The target was a DUF3277 family protein from Burkholderiales.

Target sequence: MSDFLNFDDTYTKTALVLGVTATNFKTDDGKQIDQAKVTIYAELSGEMAVGGTGTQLLWGTSANAINLKNSGKQFPAMVELKVRKGARGLGKEAEEIVEFKYLQAARVVPVEPAKRAA

Starting binder sequence: SLMPPSDFRKIVDLMRPINEKGGAAVLRILISNGYNMLPNVTDEQRRELEALIAEIERRLAEVEAAQ

Computed backbone of the complex, before any changes:
Amino acid sequence: MSDFLNFDDTYTKTALVLGVTATNFKTDDGKQIDQAKVTIYAELSGEMAVGGTGTQLLWGTSANAINLKNSGKQFPAMVELKVRKGARGLGKEAEEIVEFKYLQAARVVPVEPAKRAA
Amino acid sequence: SLMPPSDFRKIVDLMRPINEKGGAAVLRILISNGYNMLPNVTDEQRRELEALIAEIERRLAEVEAAQ
């Protein structure tokens, strides 16, 4: 048992998280679908690409998103994620979030009327 | 309260590559994040952060002028 240790293929990254959502419903055949998804800012790639888009990663069950919503934390935000790599595909692997550490809100706030020193 | 030094570094290191390629909307988010950090950093961190905010503001102006 212990000599066959879990291979922990995880890494840590800091991300600009645009939002978190949950899915929790039953299918017609009675299966429960219960997920949280995190939308991360990602830059578009390629010669003609400009700007970025949101990409989604799974983050456990909907309880994760519900608890985060109930904590009152604001989005967009800077977040530290621990991500597990999946074994799939042509060098692009399916990934899921295993830890979520909120660092700071990046939400737009009203600008103070006082001038900054020049 | 002061931001842990490791969190400051992680956030700033994320902001720089986004500034290089980001469009106006995300650049505004970065600027707001920078201002949100200012009350919670040391004097030395504030100098670095203010320089970064200024760089992002210059890039935002360039991006908007190209539109």
């Amino acid at each position: 048992m212990s000599d066959f240790l879990n291979f922990d293929d995880t890494y840590t990254k800091t991300a600009l998280v645009l939002g978190v959502t949950a899915t929790n419903f039953k299918t017609d055949d009675g299966k429960q679908i219960d997920q949280a998804k995190v939308t991360i800012y990602a830059e578009l790639s390629g010669e003609m690409a400009v700007g970025g888009t949101g990409t989604q990663l799974l983050w456990g069950t909907s309880a994760n998103a519900i608890n985060l919503k109930n904590s009152g934390k604001q989005f967009p935000a800077m977040v530290e994620l621990k991500v597990r790599k999946g074994a799939r595909g042509l060098g692009k692997e399916a990934e899921e979030i295993v830890e979520f550490k909120y660092l700071q809100a990046a939400r737009v706030v009203p600008v103070e009327p006082a001038k900054r020193a020049a | 309260s002061l931001m842990p030094p490791s969190d400051f570094r992680k956030i700033v290191d994320l902001m720089r590559p986004i500034n290089e390629k980001g469009g106006a909307a995300v650049l505004r988010i970065l600027i707001s994040n920078g201002y949100n950090m200012l009350p919670n950093v040391t004097d030395e961190q504030r100098r670095e952060l203010e320089a970064l905010i200024a760089e992002i503001e210059r890039r935002l102006a360039e991006v908007e002028a190209a539109q």

All structures and binding outcomes described here were predicted by computation, and none came from an assay.

The first round put valine in place of the binder's Ile11. The variant was predicted to bind less tightly than the starting design, which was kept. Ile11, in the first helix, had rested against the target's Met78 and Leu103, whereas the valine variant could not be placed reliably. Valine is one carbon shorter and may have filled this hydrophobic patch less well.

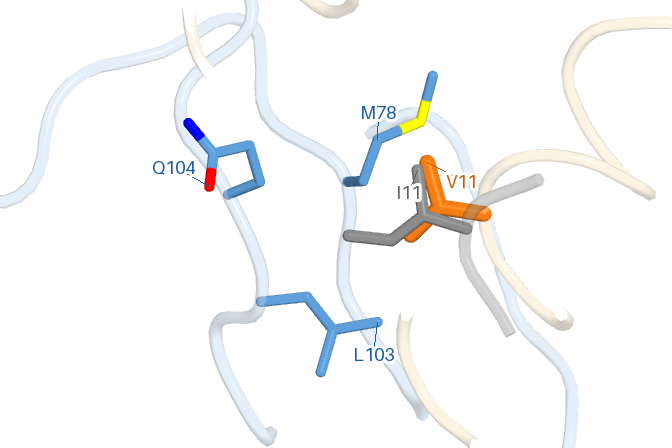
Valine in place of Ile11 near the target's Met78, Leu103 and Gln104, with the old side chain gray, the new one orange and target residues blue. Throughout, dashed lines are the polar contacts of just the one model drawn; some don't hold up in repeat predictions, and the text doesn't count them.

The second round combined lysine in place of Tyr35, glutamate in place of Asn36 and aspartate in place of Glu50. Together they rendered the binder less potent in the prediction, left its position uncertain, and were dropped. Of the original residues, only Asn36, in the second helix, had engaged the target steadily, by hydrogen bonding to the backbone of Ala105 and Arg107. Its replacement was the likeliest cause, though the effects could not be separated.

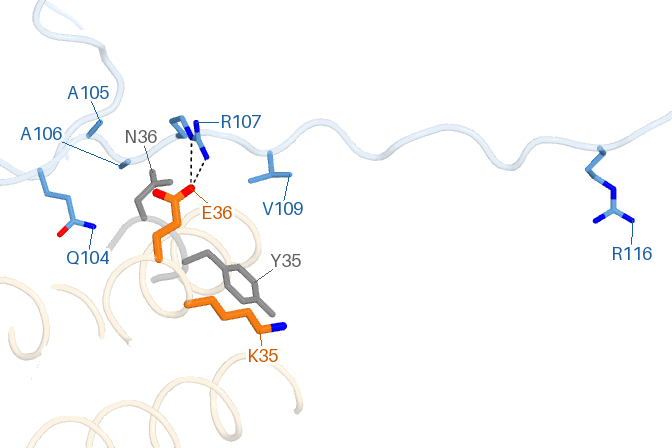
Glutamate in place of Asn36 and lysine in place of Tyr35, with the target's Gln104 to Arg107, Val109 and Arg116.

The third round put phenylalanine in place of Tyr35. In silico, affinity improved, and this became the best design so far. The replacement removed a hydroxyl group from the second helix while keeping the aromatic ring. Neither residue touched the target consistently, so the contacts did not explain the gain.

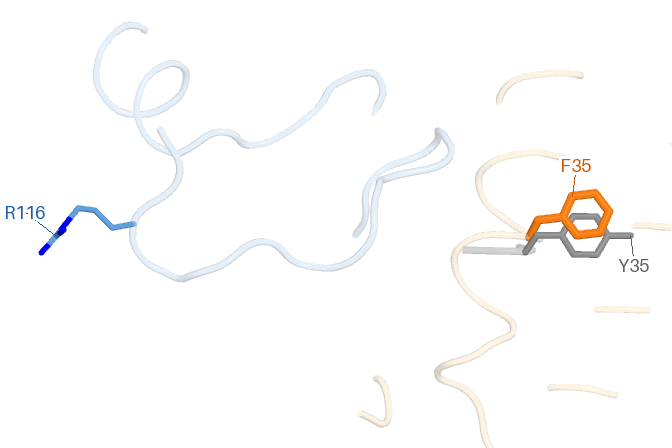
Phenylalanine in place of Tyr35, with the target's Arg116.

The fourth round put asparagine in place of Met3. The complex was predicted to be far weaker than that of the best design so far, and the replacement was dropped. Met3, in the loop before the first helix, had only grazed the target's Gln104, yet the variant had no dependable binding position. So light a contact hardly accounted for the loss.

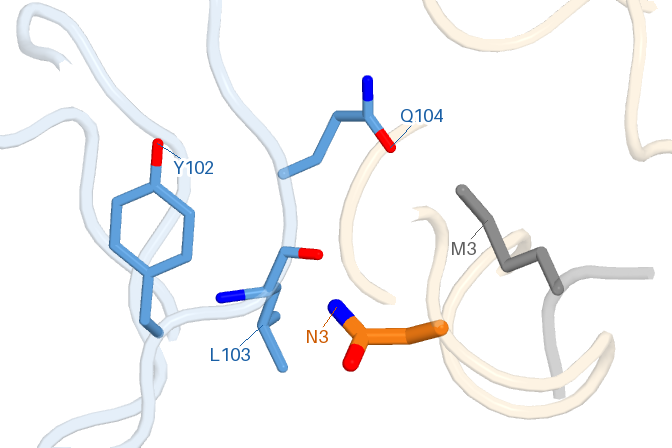
Asparagine in place of Met3, laid onto the earlier design's pose, with the target's Tyr102, Leu103 and Gln104.

The fifth round brought lysine in place of Ile18, isoleucine in place of Val26 and leucine in place of Ile29. These rendered the binder far less potent in the model, with no reliable placement, and were discarded. Ile18 had lain against the target's Leu16 and Tyr41, its backbone hydrogen bonded to Glu43. Val26 had also met the target's Tyr41, and Ile29 its Leu16 and Pro76. Adding a charge while reshaping this hydrophobic cluster may have spoiled the fit.

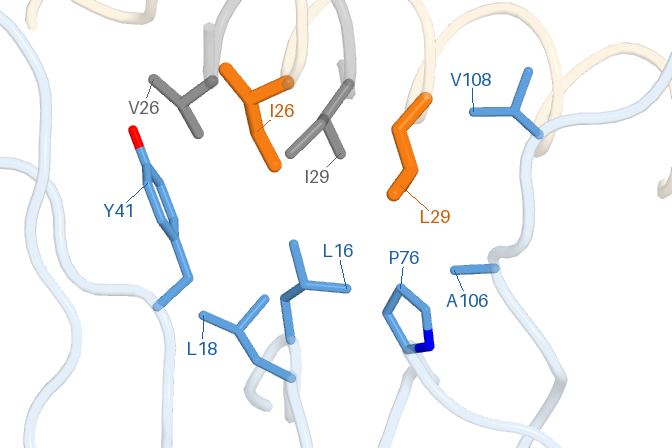
Leucine in place of Ile29 and isoleucine in place of Val26, with target residues including Leu16, Tyr41 and Pro76.

The sixth round put tyrosine in place of each of Met3, Pro17 and Ile29. Computed affinity fell sharply, and none was retained. Met3 and Pro17 had merely brushed the target's Gln104 and Glu43, respectively, while Ile29 had fitted against its Leu16 and Pro76. Crowding by a large ring at position 29 was plausible, but the variant's uncertain placement left the cause open.

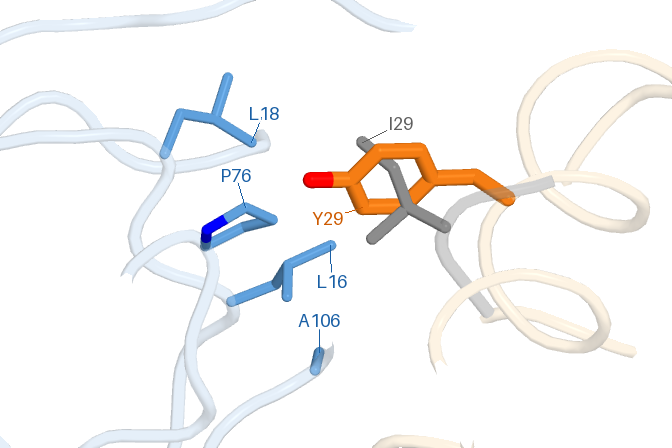
Tyrosine in place of Ile29, with the target's Leu16, Leu18, Pro76 and Ala106.

The seventh round put glutamine in place of Asn36. The variant was predicted to bind far less tightly and was set aside. Asparagine's hydrogen bonds to the target backbone gave way to glancing contacts with the target's Gln104, Ala105, Arg107 and Val109. The binder's Met37 also left the target's Gln104, and gains elsewhere, including a hydrogen bond from the binder's Ser32 to the target's Arg107 backbone, did not compensate. Glutamine carries the same amide one carbon farther out, which suggested that reach mattered as well as chemistry.

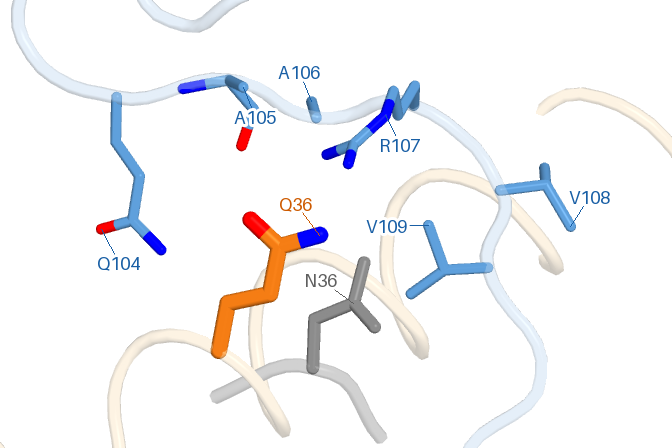
Glutamine in place of Asn36, beside the target's Gln104 to Val109.

The eighth round put leucine in place of Asp7. This rendered the binder far less potent by prediction, and aspartate stayed. Asp7, in the first helix, had formed a salt bridge with the target's Lys101, whereas the variant found no trustworthy position. Leucine cannot pair with a positive charge, so the bridge had probably helped anchor this end of the helix.

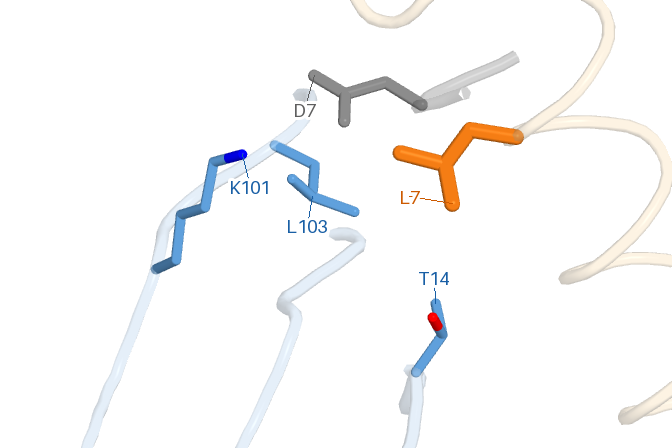
Leucine in place of Asp7, laid onto the earlier design's pose, with the target's Thr14, Lys101 and Leu103.

The ninth round put isoleucine in place of Asn36. In silico, affinity declined steeply, and the replacement was rejected. No reliable complex emerged. A hydrocarbon side chain cannot hydrogen bond to the target's Ala105 and Arg107 backbone as an amide can, which again suggested that this site needed a well-placed polar group.

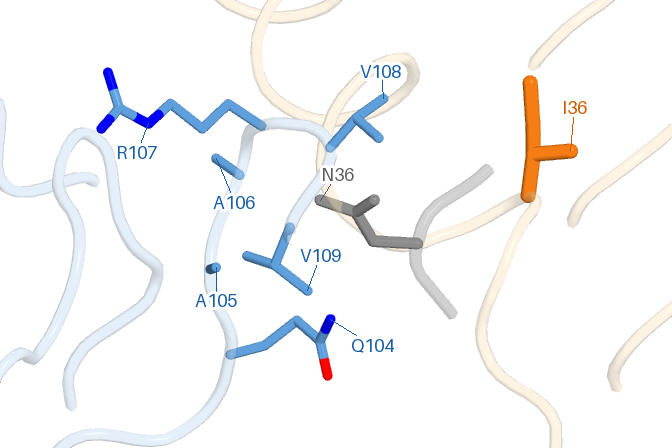
Isoleucine in place of Asn36, laid onto the earlier design's pose, beside the target's Gln104 to Val109.

The tenth round combined threonine in place of Ile11, glycine in place of Lys21 and tryptophan in place of Asn36. The modelled complex was far weaker, its arrangement was uncertain, and all were dropped. Threonine offered less hydrophobic surface for the target's Met78 and Leu103, and tryptophan substituted a bulky ring for the small amide. Glycine may have loosened the first helix where the backbone of Lys21 had hydrogen bonded to that of the target's Gly51. Any of these could have contributed.

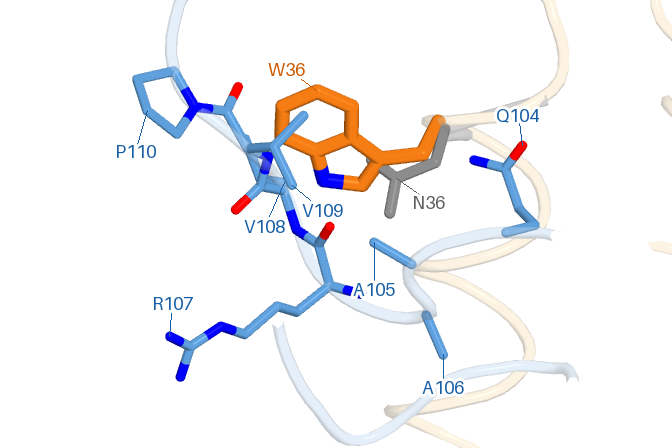
Tryptophan in place of Asn36, laid onto the earlier design's pose, beside the target's Gln104 to Pro110.

The eleventh round put lysine in place of Asn36. It rendered the binder far less potent in the calculation, so asparagine remained. The long, charged side chain held no lasting contact where asparagine had bonded to the target backbone. The binder's Ile29 also traded the target's Leu16 and Pro76 for Ala106, hinting that position 36 helped seat the second helix.

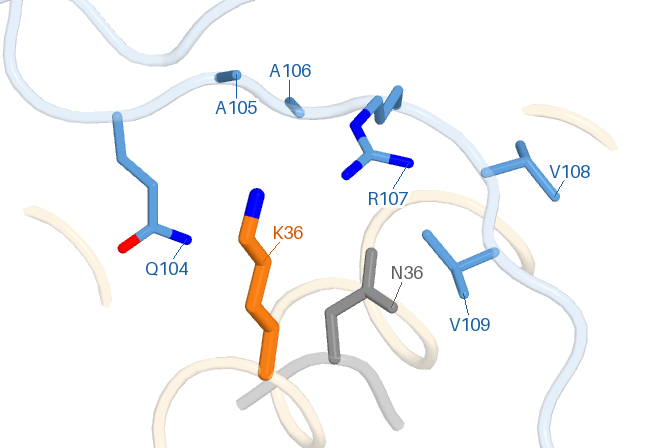
Lysine in place of Asn36, beside the target's Gln104 to Val109.

The twelfth round put isoleucine in place of Asn33. Computed affinity improved, and the replacement joined Phe35 in the best design so far. Asn33, in the second helix, had touched the target's Met78 and Ala106, with a backbone hydrogen bond to the latter. Isoleucine lacked that bond but nestled against both residues and the target's Gln104, so a nonpolar side chain probably suited this largely hydrophobic spot better.

Elsewhere, the binder's Met3, Asp7 and Ser32 settled against the target's Gln104, Leu103 and Ala106, respectively. The predicted gain came even though the binder's Leu14 parted from the target's Leu16, and Asn36 lost its bond to the target's Arg107, keeping the one to Ala105.

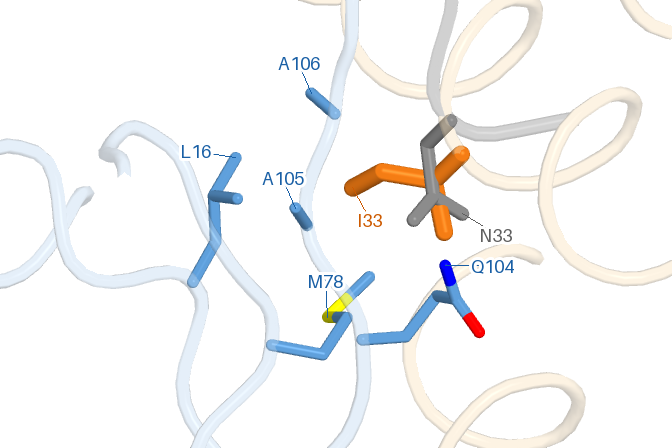
Isoleucine in place of Asn33, with the target's Leu16, Met78 and Gln104 to Ala106.

The thirteenth round put lysine in place of Ile18, this time alone. The variant was predicted to bind far less tightly, could not be positioned with confidence, and was discarded. Ile18 had covered the target's Leu16 and Tyr41, where burying a charge would probably be costly, even with the target's Glu43 nearby. This replacement alone might have sufficed to explain the fifth round.

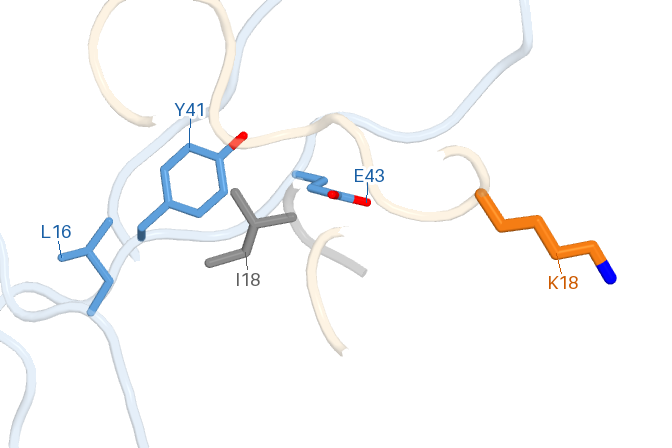
Lysine in place of Ile18, laid onto the earlier design's pose, with the target's Leu16, Tyr41 and Glu43.

The fourteenth round put methionine in place of Lys10. It left predicted potency about the same and was not adopted. Methionine lay against the target's Thr14 and Glu80 as lysine had, but without the salt bridge to Glu80. That bridge apparently added little overall, and the long side chain may have mattered more than its charge.

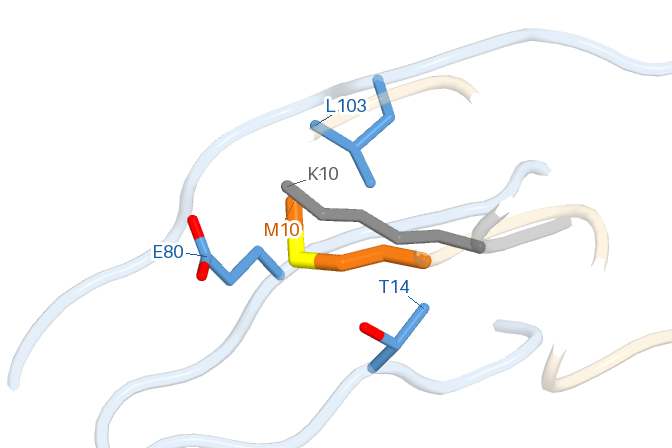
Methionine in place of Lys10, with the target's Thr14, Glu80 and Leu103.

The fifteenth round put phenylalanine in place of Leu14. In silico, affinity was on par with the best design so far, which stood. The ring kept leucine's contacts with the target's Thr14, Ala15 and Met78 and also reached its Leu16, but the binder's Ile18 lost touch with that same residue. The extra bulk seemed only to redistribute the packing.

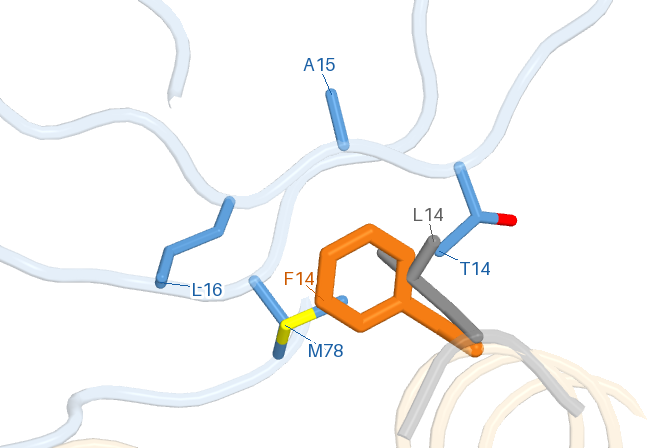
Phenylalanine in place of Leu14, with the target's Thr14, Ala15, Leu16 and Met78.

The sixteenth round brought glutamate in place of Leu14, arginine in place of Pro17 and histidine in place of Lys21, all in the first helix. The complex was predicted to be tighter, and all were carried forward. Glu14 still met the target's Thr14 and Met78 but not its Ala15. His21 rested against the target's Glu43 as lysine had, and Arg17, like proline, only skimmed it. The binder's Met3 lost its packing with the target's Gln104.

These contacts did not explain the gain. Removing a proline may have steadied the helix, or Glu14 and Arg17 may have paired across one turn, but no single replacement could be credited.

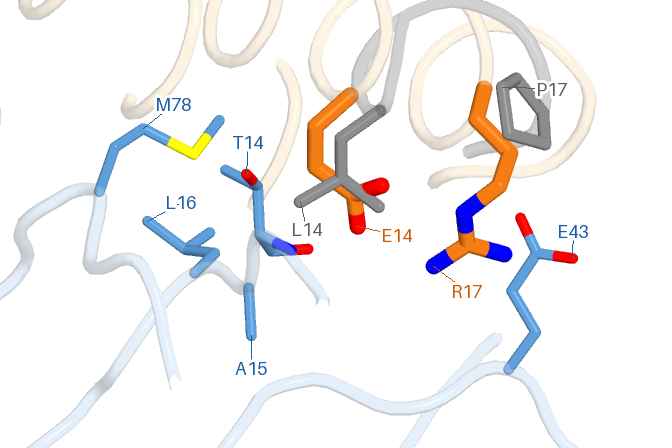
Glutamate in place of Leu14 and arginine in place of Pro17, with the target's Thr14, Ala15, Leu16, Glu43 and Met78.

The seventeenth round put lysine in place of Arg17. This rendered the binder neither appreciably more nor less potent in the prediction, and arginine was kept. Both positive side chains made only marginal contact with the target's Glu43, so their different shapes probably mattered little.

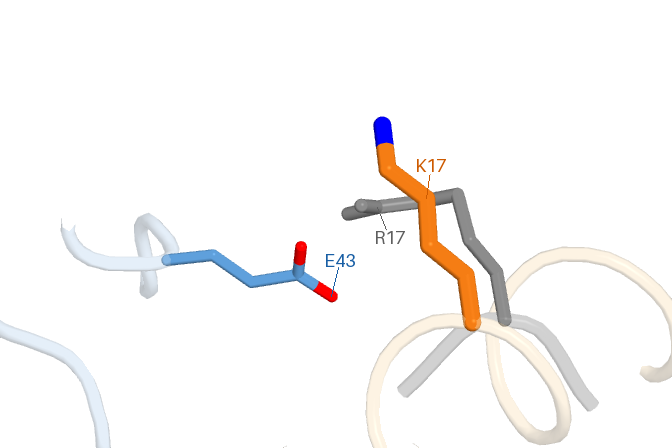
Lysine in place of Arg17, with the target's Glu43.

The best design overall came from the sixteenth round and differed from the start by Glu14, Arg17, His21, Ile33 and Phe35. It was predicted to bind far better than the starting design, through a confidently modelled interface.

Final binder sequence: SLMPPSDFRKIVDEMRRINEHGGAAVLRILISIGFNMLPNVTDEQRRELEALIAEIERRLAEVEAAQ

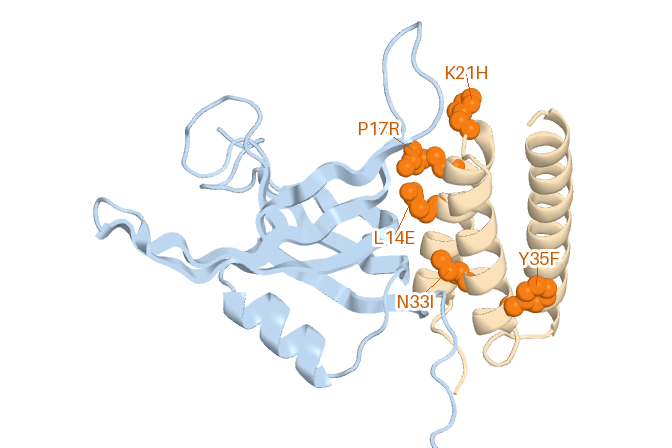
The whole final complex, with the target pale blue, the binder pale orange and the side chains that differ from the start as orange spheres.

The predictions favored a hydrophobic core with precise polar contacts at its margins. In that core, the binder's Ile11 met the target's Met78 and Leu103, Ile18 its Leu16 and Tyr41, and Ile33 its Met78, Gln104 and Ala106. The binder's Val26 and Ile29 extended it over the target's Tyr41, Leu16 and Pro76, though neither was varied alone. At the margins, the predictions favored aspartate at binder position 7, opposite the target's Lys101, and asparagine at 36, bonded to the target's Ala105 backbone. They also preferred methionine to asparagine at position 3 and phenylalanine to tyrosine at 35, for unclear reasons.

Binder positions 10, 14 and 17 were more forgiving, accepting lysine or methionine, varied size and polarity, and either arginine or lysine, respectively. The changes to avoid, by these predictions, were shortening Ile11, putting a charge at position 18, making position 7 nonpolar, and exchanging Asn36 for a longer or hydrophobic side chain.